The surface that the binder covers on this family 2 glycosyl transferase from Bacillota consists of one face of a helix, together with the loops and strands beside it. The binder is a nanobody (VHH) of 113 residues, numbered sequentially rather than by an antibody scheme. All structures and effects described here are model predictions, untested by experiment.

Target sequence: MSRIQLLVAAVQQDTEELPSKMNIQSDAVIVNQCDRDLTEENDYTDRLGKSHVIKTINKAERGVGLSRNLALKNADHELLQFIDEDIVLDDGYTALMENEFDSHPEADMLLFNVKAVEGRQTYHNTDFARVTWKNYGRYPAYAIAARTAALKGINVKFSVLFGGGAKYSNGEDSLFLHDCLKKGLKIYRTGVSIGHEESDRPSTWFTGFNDKFFFDRGVLYHFLYGALAGAMSLRFLLVHRDEMCREKSVWQCYRLMKKGIRQGRLERL

Starting nanobody sequence: EVQLVESGGGVVQPGGSLRLSCVASRITSNIVAMAWYRQTPGNQRDWLATIFSNGKKIYADSVKGRFTVSRDNAKNTVYLQMNSLRPEDTALYYCRDQTYQYWGQGTLVTVSS

Modelled complex:
């Protein structure tokens, strides 16, 4: 039994080939969203000749929040790492991650580097430092490693309203980390890399800075900021106006975000 | 961009020793860990050892007890001391920064009688 258990989110994957494709070198829970319900456990031999246990949960459902919550529910090792199907892990990632956690007993959660494909990189860590309200929002779920007992102990779940395959695009990662910080989880970043993204498929989640993008972000901001959502939305647009407000004015984008905030008041997490 | 240059490879008899060096240059920000890998023809690169900026060291099981990684921060240099070398240690040896994932060009080690 490895100290680290991967929590893999996958959609319509060949789960017999996926562990070797990802270079998995530890025990894992793979949640594969597809057209059937089937749970199995199998031995898997990694490229170094070591045996691991892979728990595969096939589910006839969609939504990344549902996938990660199911994987987290099934997490039972000392340490966990959320990871996506299109990431290839470095040889020895278990030793790298174990050393980081052992060197930093104060950390409940560590955010590791994973190199994204060109044009999709949202973060890069160069040091060990606390993650706070100032900087948590850049991190994707596949950066997240944690002490399993600490994370399960705060009883935080991914939203099922946001993210791939859900009602509203993106934001599930930010909400999860927001809720972890709110519960007092000690979150740190590390400059250690554990792998890289290899994806041949275009993202189905981001289709540009269109009406839906701003509307959905307004819904998200309701849950992140409550009464301050309007003010934070304006700040967001002014900070990013050169990139995001090319086809629509700042005011047009703000109006869309305000509609999203109103919709958020009708939603339940 | 960070540049990594390995040196110290060569031909050695079984049971012998070699010390590899990796000099890092053009460093523009913190590198938290440096790693050694090796590659035989037709195979992926295999991780051997990592040294962290705080001096901690981790090793692959295949080389634990025979190989030692060390660093000289003043020279931006990482070393791999290889002892009790075996013919199966014959490979192209690379260093890699574990923050930015840059690779050196490699240095060849041949262990043969």
């Amino acid at each position: 039994m490895s100290r680290i258990q991967l929590l893999v989110a996958a959609v319509q994957q060949d789960t017999e080939e996926l562990p070797s494709k990802m270079n998995i070198q530890s025990d894992a829970v793979i949640v594969n969203q597809c057209d059937r319900d089937l749970t199995e456990e199998n031995d898997y031999t990694d490229r170094l000749g070591k045996s691991h246990v892979i728990k595969t949960i096939n589910k006839a459902e969609r939504g990344v929040g549902l996938s990660r919550n199911l994987a987290l529910k099934n997490a039972d090792h000392e340490l966990l790492q959320f990871i996506d199907e299109d990431i290839v892990l470095d040889d020895g990632y278990t030793a790298l991650m174990e050393n980081e956690f052992d060197s930093h007993p104060e950390a409940d959660m560590l955010l590791f580097n994973v190199k994204a494909v060109e044009g999709r990189q949202t973060y890069h860590n160069t040091d060990f430092a606390r993650v706070t309200w100032k900087n948590y929002g850049r991190y994707p779920a596949y950066a997240i490693a944690a002490r399993t007992a600490a994370l399960k102990g705060i009883n935080v779940k991914f939203s099922v309203l946001f993210g791939g395959g859900a009602k509203y695009s993106n934001g599930e990662d930010s909400l999860f980390l927001h809720d972890c910080l709110k519960k007092g989880l000690k979150i740190y970043r590390t400059g250690v890399s554990i792998g890289h993204e290899e994806s041949d498929r275009p993202s189905t989640w981001f289709t540009g800075f269109n009406d839906k993008f701003f509307f959905d972000r307004g819904v998200l901001y309701h849950f992140l900021y409550g009464a301050l959502a309007g003010a934070m939305s304006l700040r967001f647009l002014l900070v990013h106006r050169d990139e995001m407000c090319r086809e629509k004015s700042v005011w047009q984008c703000y109006r869309l975000m305000k509609k999203g905030i109103r919709q958020g008041r009708l939603e339940r997490l | 961009e960070v540049q990594l240059v390995e040196s110290g490879g060569g031909v050695v008899q079984p049971g012998g020793s070699l010390r590899l060096s990796c000099v890092a240059s053009r460093i523009t920000s913190n590198i938290v860990a440096m790693a050694w890998y090796r590659q035989t023809p037709g195979n992926q690169r295999d991780w051997l050892a990592t040294i962290f900026s705080n001096g901690k060291k981790i090793y692959a099981d295949s080389v634990k007890g025979r190989f030692t990684v060390s660093r000289d921060n003043a020279k931006n240099t990482v070393y791999l001391q290889m002892n009790s070398l075996r013919p199966e240690d014959t490979a192209l040896y690379y260093c890699r920064d574990q923050t930015y994932q840059y690779w050196g060009q490699g240095t060849l080690v041949t262990v043969s009688s």

In the starting design, CDR3 lies along target residues Gly191 to Gly195, while CDR2 rests on the target helix from Ala95 to Ser103. Val32 of CDR1 meets target Gly191 and Val192, and the framework reaches target Arg47 and Lys50. Each mutant is made from, and compared with, the best design so far, called the parent.

The predicted effect of p.Phe52Leu is to lower affinity. In the parent, this CDR2 phenylalanine lies against Asn99 of the target helix, whereas leucine only grazes target Asn99, Glu100 and Val192. The backbone of binder Arg45 also loses its hydrogen bond to target Arg47. The smaller, branched side chain probably covers the helix less well than a flat ring, and Phe52 is retained.

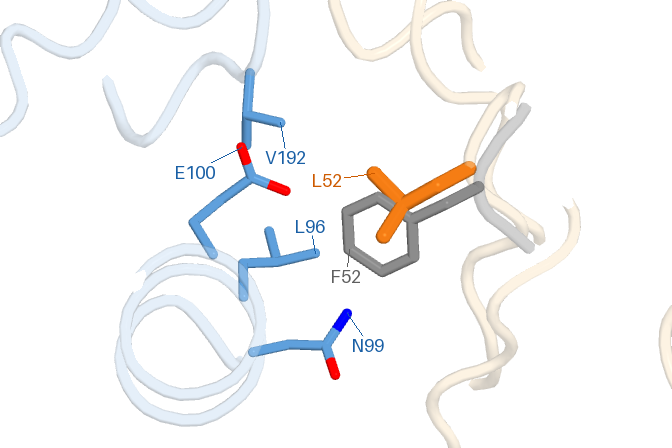
The p.Phe52Leu site, with the old side chain in gray, the new one in orange, and target Leu96, Asn99, Glu100 and Val192 in blue. In every panel, a dashed line is a polar contact in that particular model; the text goes by what most predictions agree on, which may be fewer bonds.

The mutation p.Gln98Tyr is predicted to hurt binding severely. Gln98 of CDR3 hydrogen-bonds to target Asp90, rests against target Leu96, and engages target Ser193 through both backbone and side chain. The mutant cannot be placed reliably on the target, so its contacts are unknown. A rigid aromatic side chain may be unable to fit this polar network, and the parent is kept.

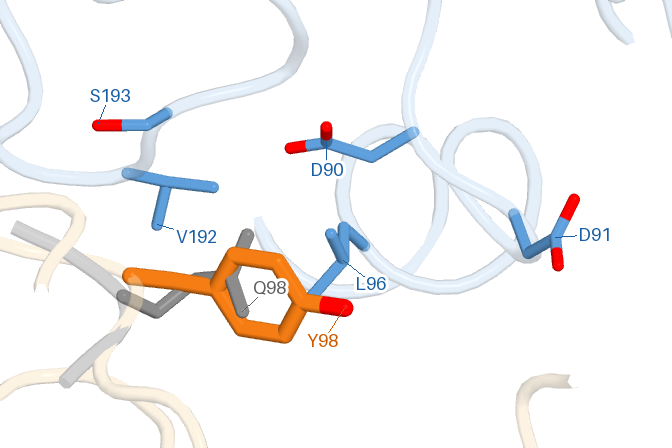
The p.Gln98Tyr site with target Asp90, Asp91, Leu96, Val192 and Ser193.

With p.Lys56Gln applied, binding is expected to be enhanced. The CDR2 lysine hydrogen-bonds to target Ser103, while glutamine only brushes target Asn99 and Ser103. Elsewhere, binder Asn30 settles against target Thr126. The local contacts do not explain the gain, although a shorter, neutral side chain may be less costly to hold at the interface. This mutant becomes the parent.

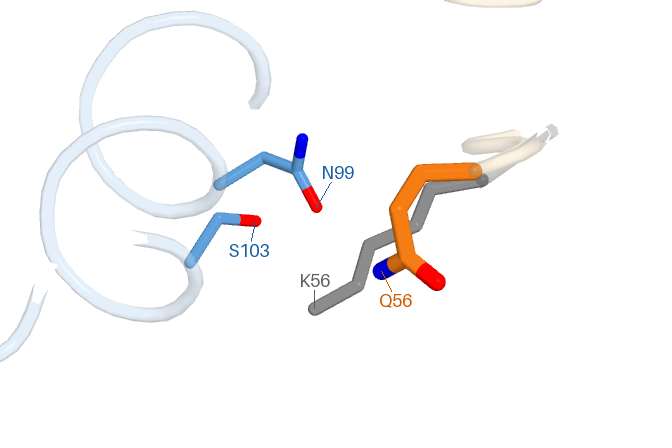
The p.Lys56Gln site with target Asn99 and Ser103.

The interface after p.Thr99Val is predicted to be far less stable. Thr99 of CDR3 hydrogen-bonds through its hydroxyl to the backbone of target Gly191, and through its own backbone to target Ser193. Valine has nearly the same shape but no hydroxyl, which suggests that the polar group matters. That reading is tentative, since the mutant has no dependable modelled position on the target. The mutation is not carried forward.

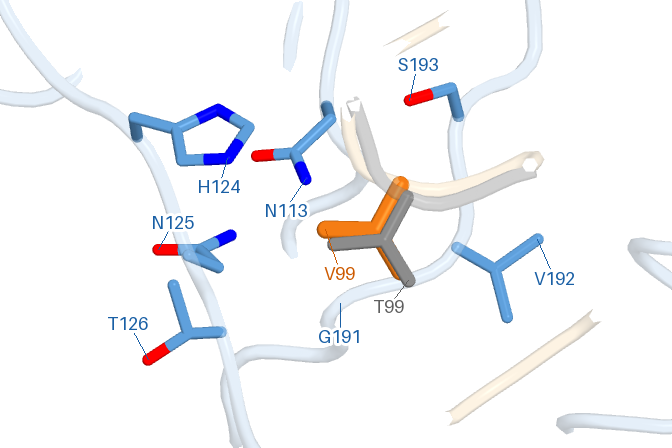
The p.Thr99Val mutant laid onto the parent's pose, with target residues including Thr126, Gly191 and Ser193.

With p.Asn30Ala, the modelled nanobody appears to bind about as tightly as the parent. Asn30 of CDR1 leans on target Thr126, which alanine scarcely reaches. This contact therefore seems to contribute little, making it an unlikely explanation for the earlier gain from p.Lys56Gln. The parent keeps Asn30.

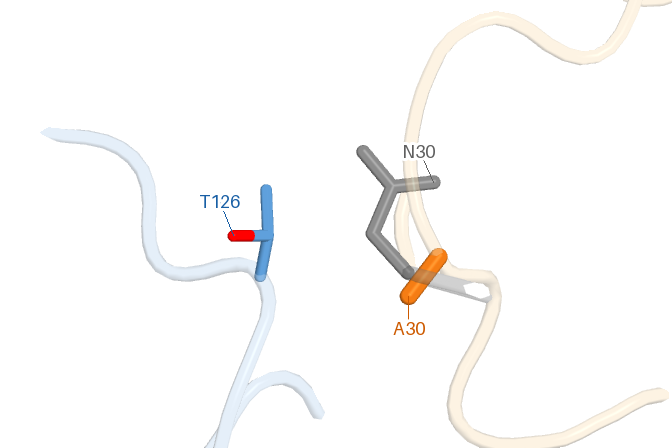
The p.Asn30Ala site with target Thr126.

The computed effect of p.Gln56Asn is to raise affinity. Glutamine makes only glancing contact with target Asn99 and Ser103, but asparagine, one methylene shorter, hydrogen-bonds to both. Its amide seems well placed to bridge these residues, which lie a helical turn apart. Binder Phe52 also gains packing against target Leu96, while binder Asn30, Trp47 and Ile58 loosen from target Thr126, Ala95 and Asn99, respectively. The Asn56 mutant becomes the parent.

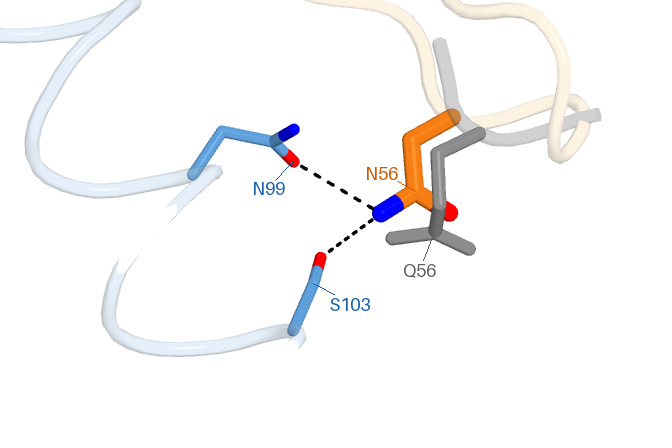
The p.Gln56Asn site with target Asn99 and Ser103.

Made in this new parent, p.Phe52Leu is predicted to hurt binding greatly. The phenylalanine now spans target Leu96 and Asn99, and leucine keeps only the contact with Asn99. Binder Ile58 regains its packing against that asparagine, evidently without compensating. The penalty is larger than before, perhaps because the ring now has a hydrophobic contact with target Leu96 to lose. Phe52 stays.

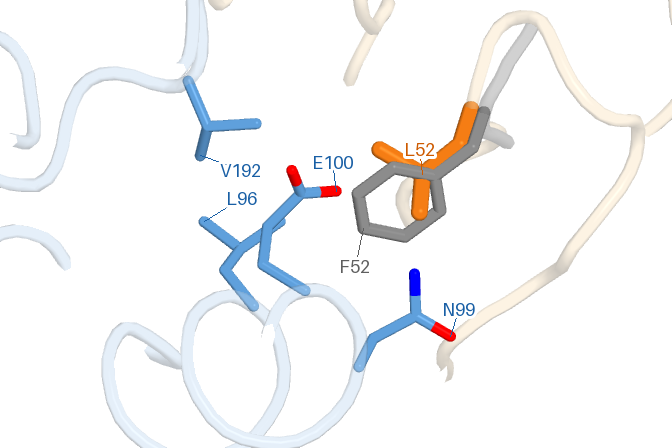
The p.Phe52Leu site with target Leu96, Asn99, Glu100 and Val192.

With p.Thr99Lys applied, binding is expected to be reduced. Lysine gives up the hydrogen bond to the backbone of target Gly191, bonds instead to the backbone of target Thr126, and lies against both residues. The backbone bond to target Ser193 persists. Binder Asn54 and Gln101 gain hydrogen bonds to target Ser103 and Ser193, respectively, while binder Tyr100 loses its packing against target Thr126. The new contacts apparently do not make up for exchanging a compact hydroxyl group for a long, charged chain, and the parent is unchanged.

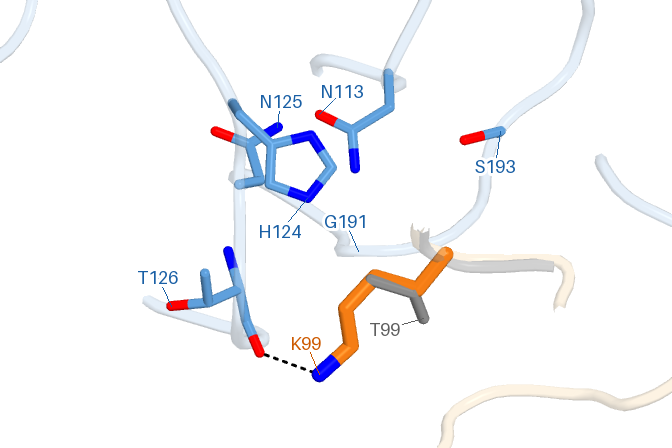
The p.Thr99Lys site with target residues including His124, Thr126, Gly191 and Ser193.

The modelled interface after p.Asn30Ser is about as stable as before. In this parent, Asn30 only skims target Thr126, and serine does the same. Together with the alanine mutant, this points to a peripheral position that tolerates small side chains. The mutation is not adopted.

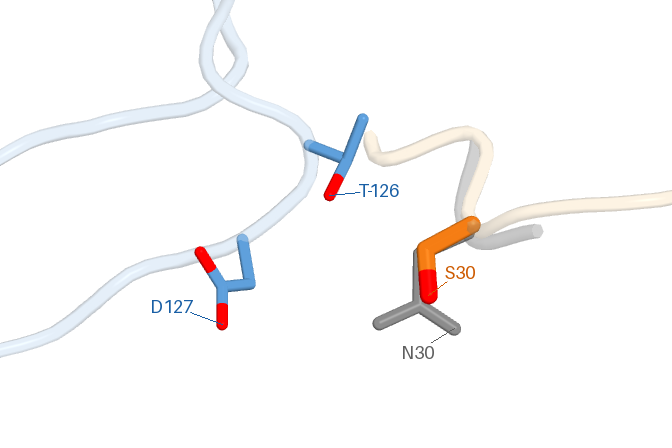
The p.Asn30Ser site with target Thr126 and Asp127.

With p.Phe52Glu, the nanobody is predicted to bind much less tightly. Glutamate hydrogen-bonds to target Asn99, and binder Ile58 again rests against that residue, but the ring's packing against target Leu96 and Asn99 is gone. The carboxylate also sits near target Glu100. Charge repulsion probably compounds the loss of nonpolar contact, and the parent is retained.

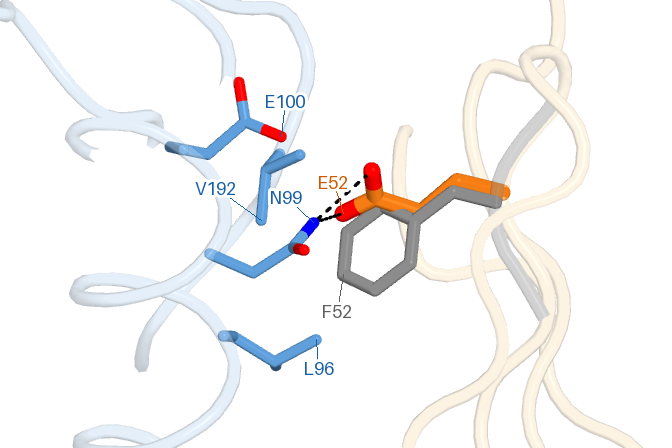
The p.Phe52Glu site with target Leu96, Asn99, Glu100 and Val192.

The predicted effect of p.Thr99Ile is to lower affinity sharply. Isoleucine lies against target Thr126 and Gly191 and keeps the backbone bond to target Ser193, but its side chain cannot hydrogen-bond to Gly191. Although binder Gln101 gains a bond to target Ser193, binder Val32 loses its packing against target Gly191 and Val192, and binder Gln98 loses its bond to target Asp90. The bulkier nonpolar group seems to unsettle the surrounding interface, and Thr99 is kept.

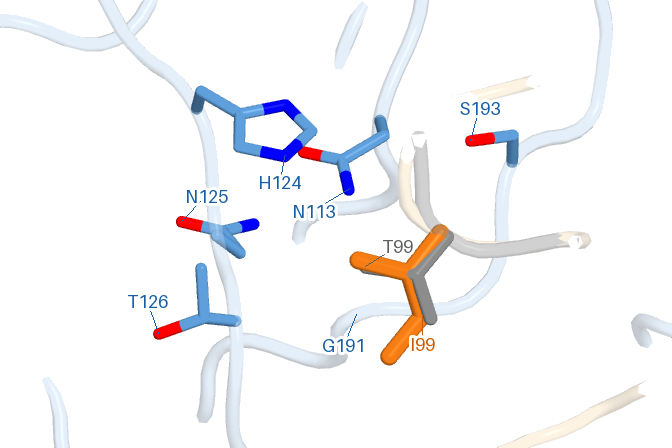
The p.Thr99Ile site with target residues including Thr126, Gly191 and Ser193.

The mutation p.Phe52Tyr is computed to hurt binding severely. Tyrosine stays against target Asn99 and adds hydrogen bonds to it and to the backbone of target Leu96, yet it no longer packs against that leucine. Accommodating the hydroxyl may draw the ring off this hydrophobic partner. Leucine and glutamate forfeit the same packing in this parent, which suggests a shared cause. Phe52 is retained.

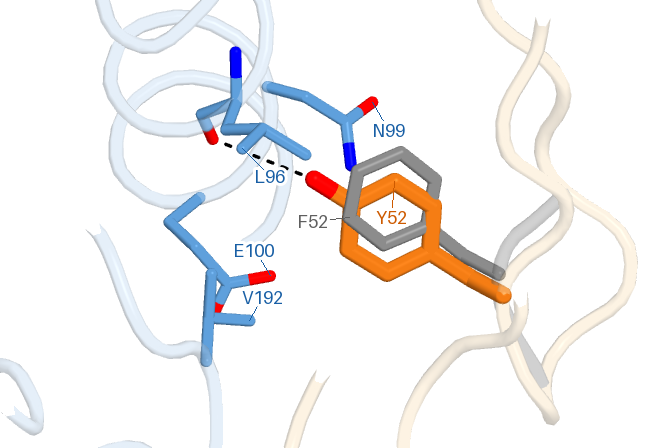
The p.Phe52Tyr site with target Leu96, Asn99, Glu100 and Val192.

With p.Val32Trp applied, predicted binding is reduced. Tryptophan preserves the contacts of this CDR1 valine with target Gly191 and Val192 and extends to target Asp127 and Phe128. The contacts alone do not explain the decline, though fitting so large a ring may introduce strain. The parent keeps Val32.

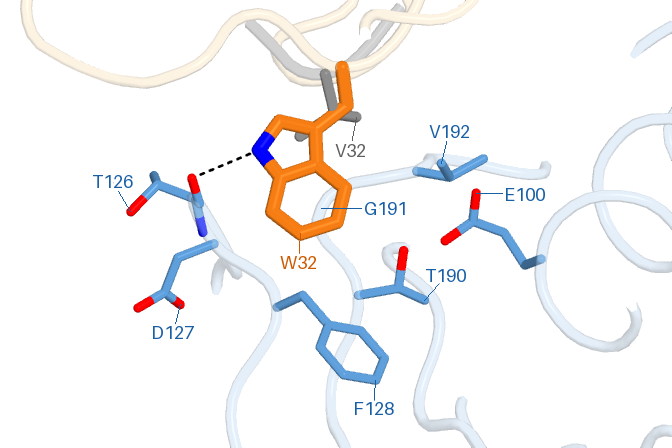
The p.Val32Trp site with target residues including Asp127, Phe128, Gly191 and Val192.

The interface after p.Thr99Val, now made in the Asn56 parent, is predicted to be less stable. Valine rests against target Gly191 and keeps the backbone bond to target Ser193, but the hydroxyl's bond to Gly191 is absent. As with isoleucine, binder Gln101 gains a bond to target Ser193, while binder Val32 loses its hold on target Gly191 and Val192. Because valine matches threonine in size, the missing hydroxyl is a likelier cause than bulk. The parent is again retained.

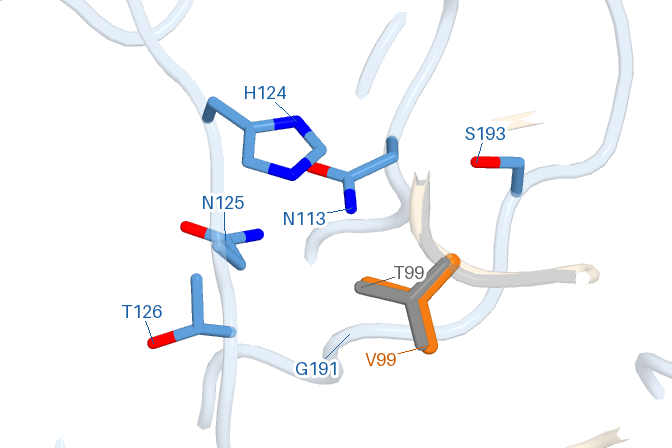
The p.Thr99Val site with target residues including Thr126, Gly191 and Ser193.

The best design overall differs from the start only by p.Lys56Asn, reached by way of glutamine. It is predicted to bind far better than the starting nanobody, and its interface is modelled with confidence.

Final nanobody sequence: EVQLVESGGGVVQPGGSLRLSCVASRITSNIVAMAWYRQTPGNQRDWLATIFSNGNKIYADSVKGRFTVSRDNAKNTVYLQMNSLRPEDTALYYCRDQTYQYWGQGTLVTVSS

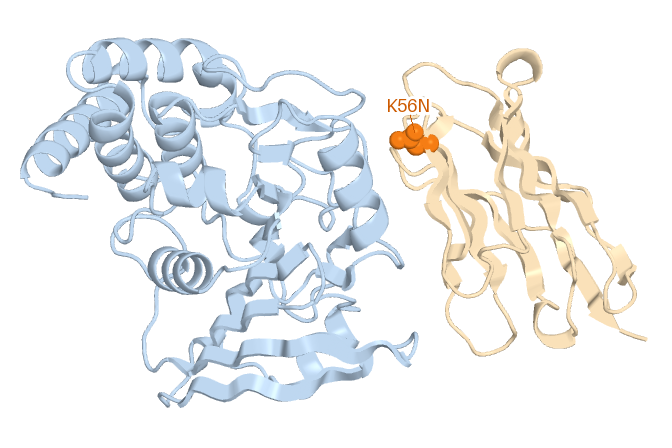
The whole final complex, with the target in pale blue, the binder in pale orange and the side chain introduced by p.Lys56Asn as orange spheres.

Along the target helix, the predictions favor a short, neutral amide at binder position 56, where asparagine bridges target Asn99 and Ser103, and phenylalanine at position 52, covering target Leu96 and Asn99. In CDR3 they favor Gln98, which links target Asp90 and Ser193, and Thr99, whose hydroxyl meets the backbone of target Gly191. Compact valine is preferred to tryptophan at binder position 32, whereas position 30 accepts the small residues tried. The modelled interface also includes salt bridges from binder Asp46, Asp61 and Arg96 to target Arg47, Lys50 and Asp90, respectively, although no mutant tests their importance.

The predictions disfavor a smaller, acidic or hydroxyl-bearing replacement for binder Phe52, tyrosine at position 98, and nonpolar or long, charged side chains at position 99. On this surface, additional hydrogen bonds do not appear to repay the loss of packing against target Leu96 or of the bond to target Gly191.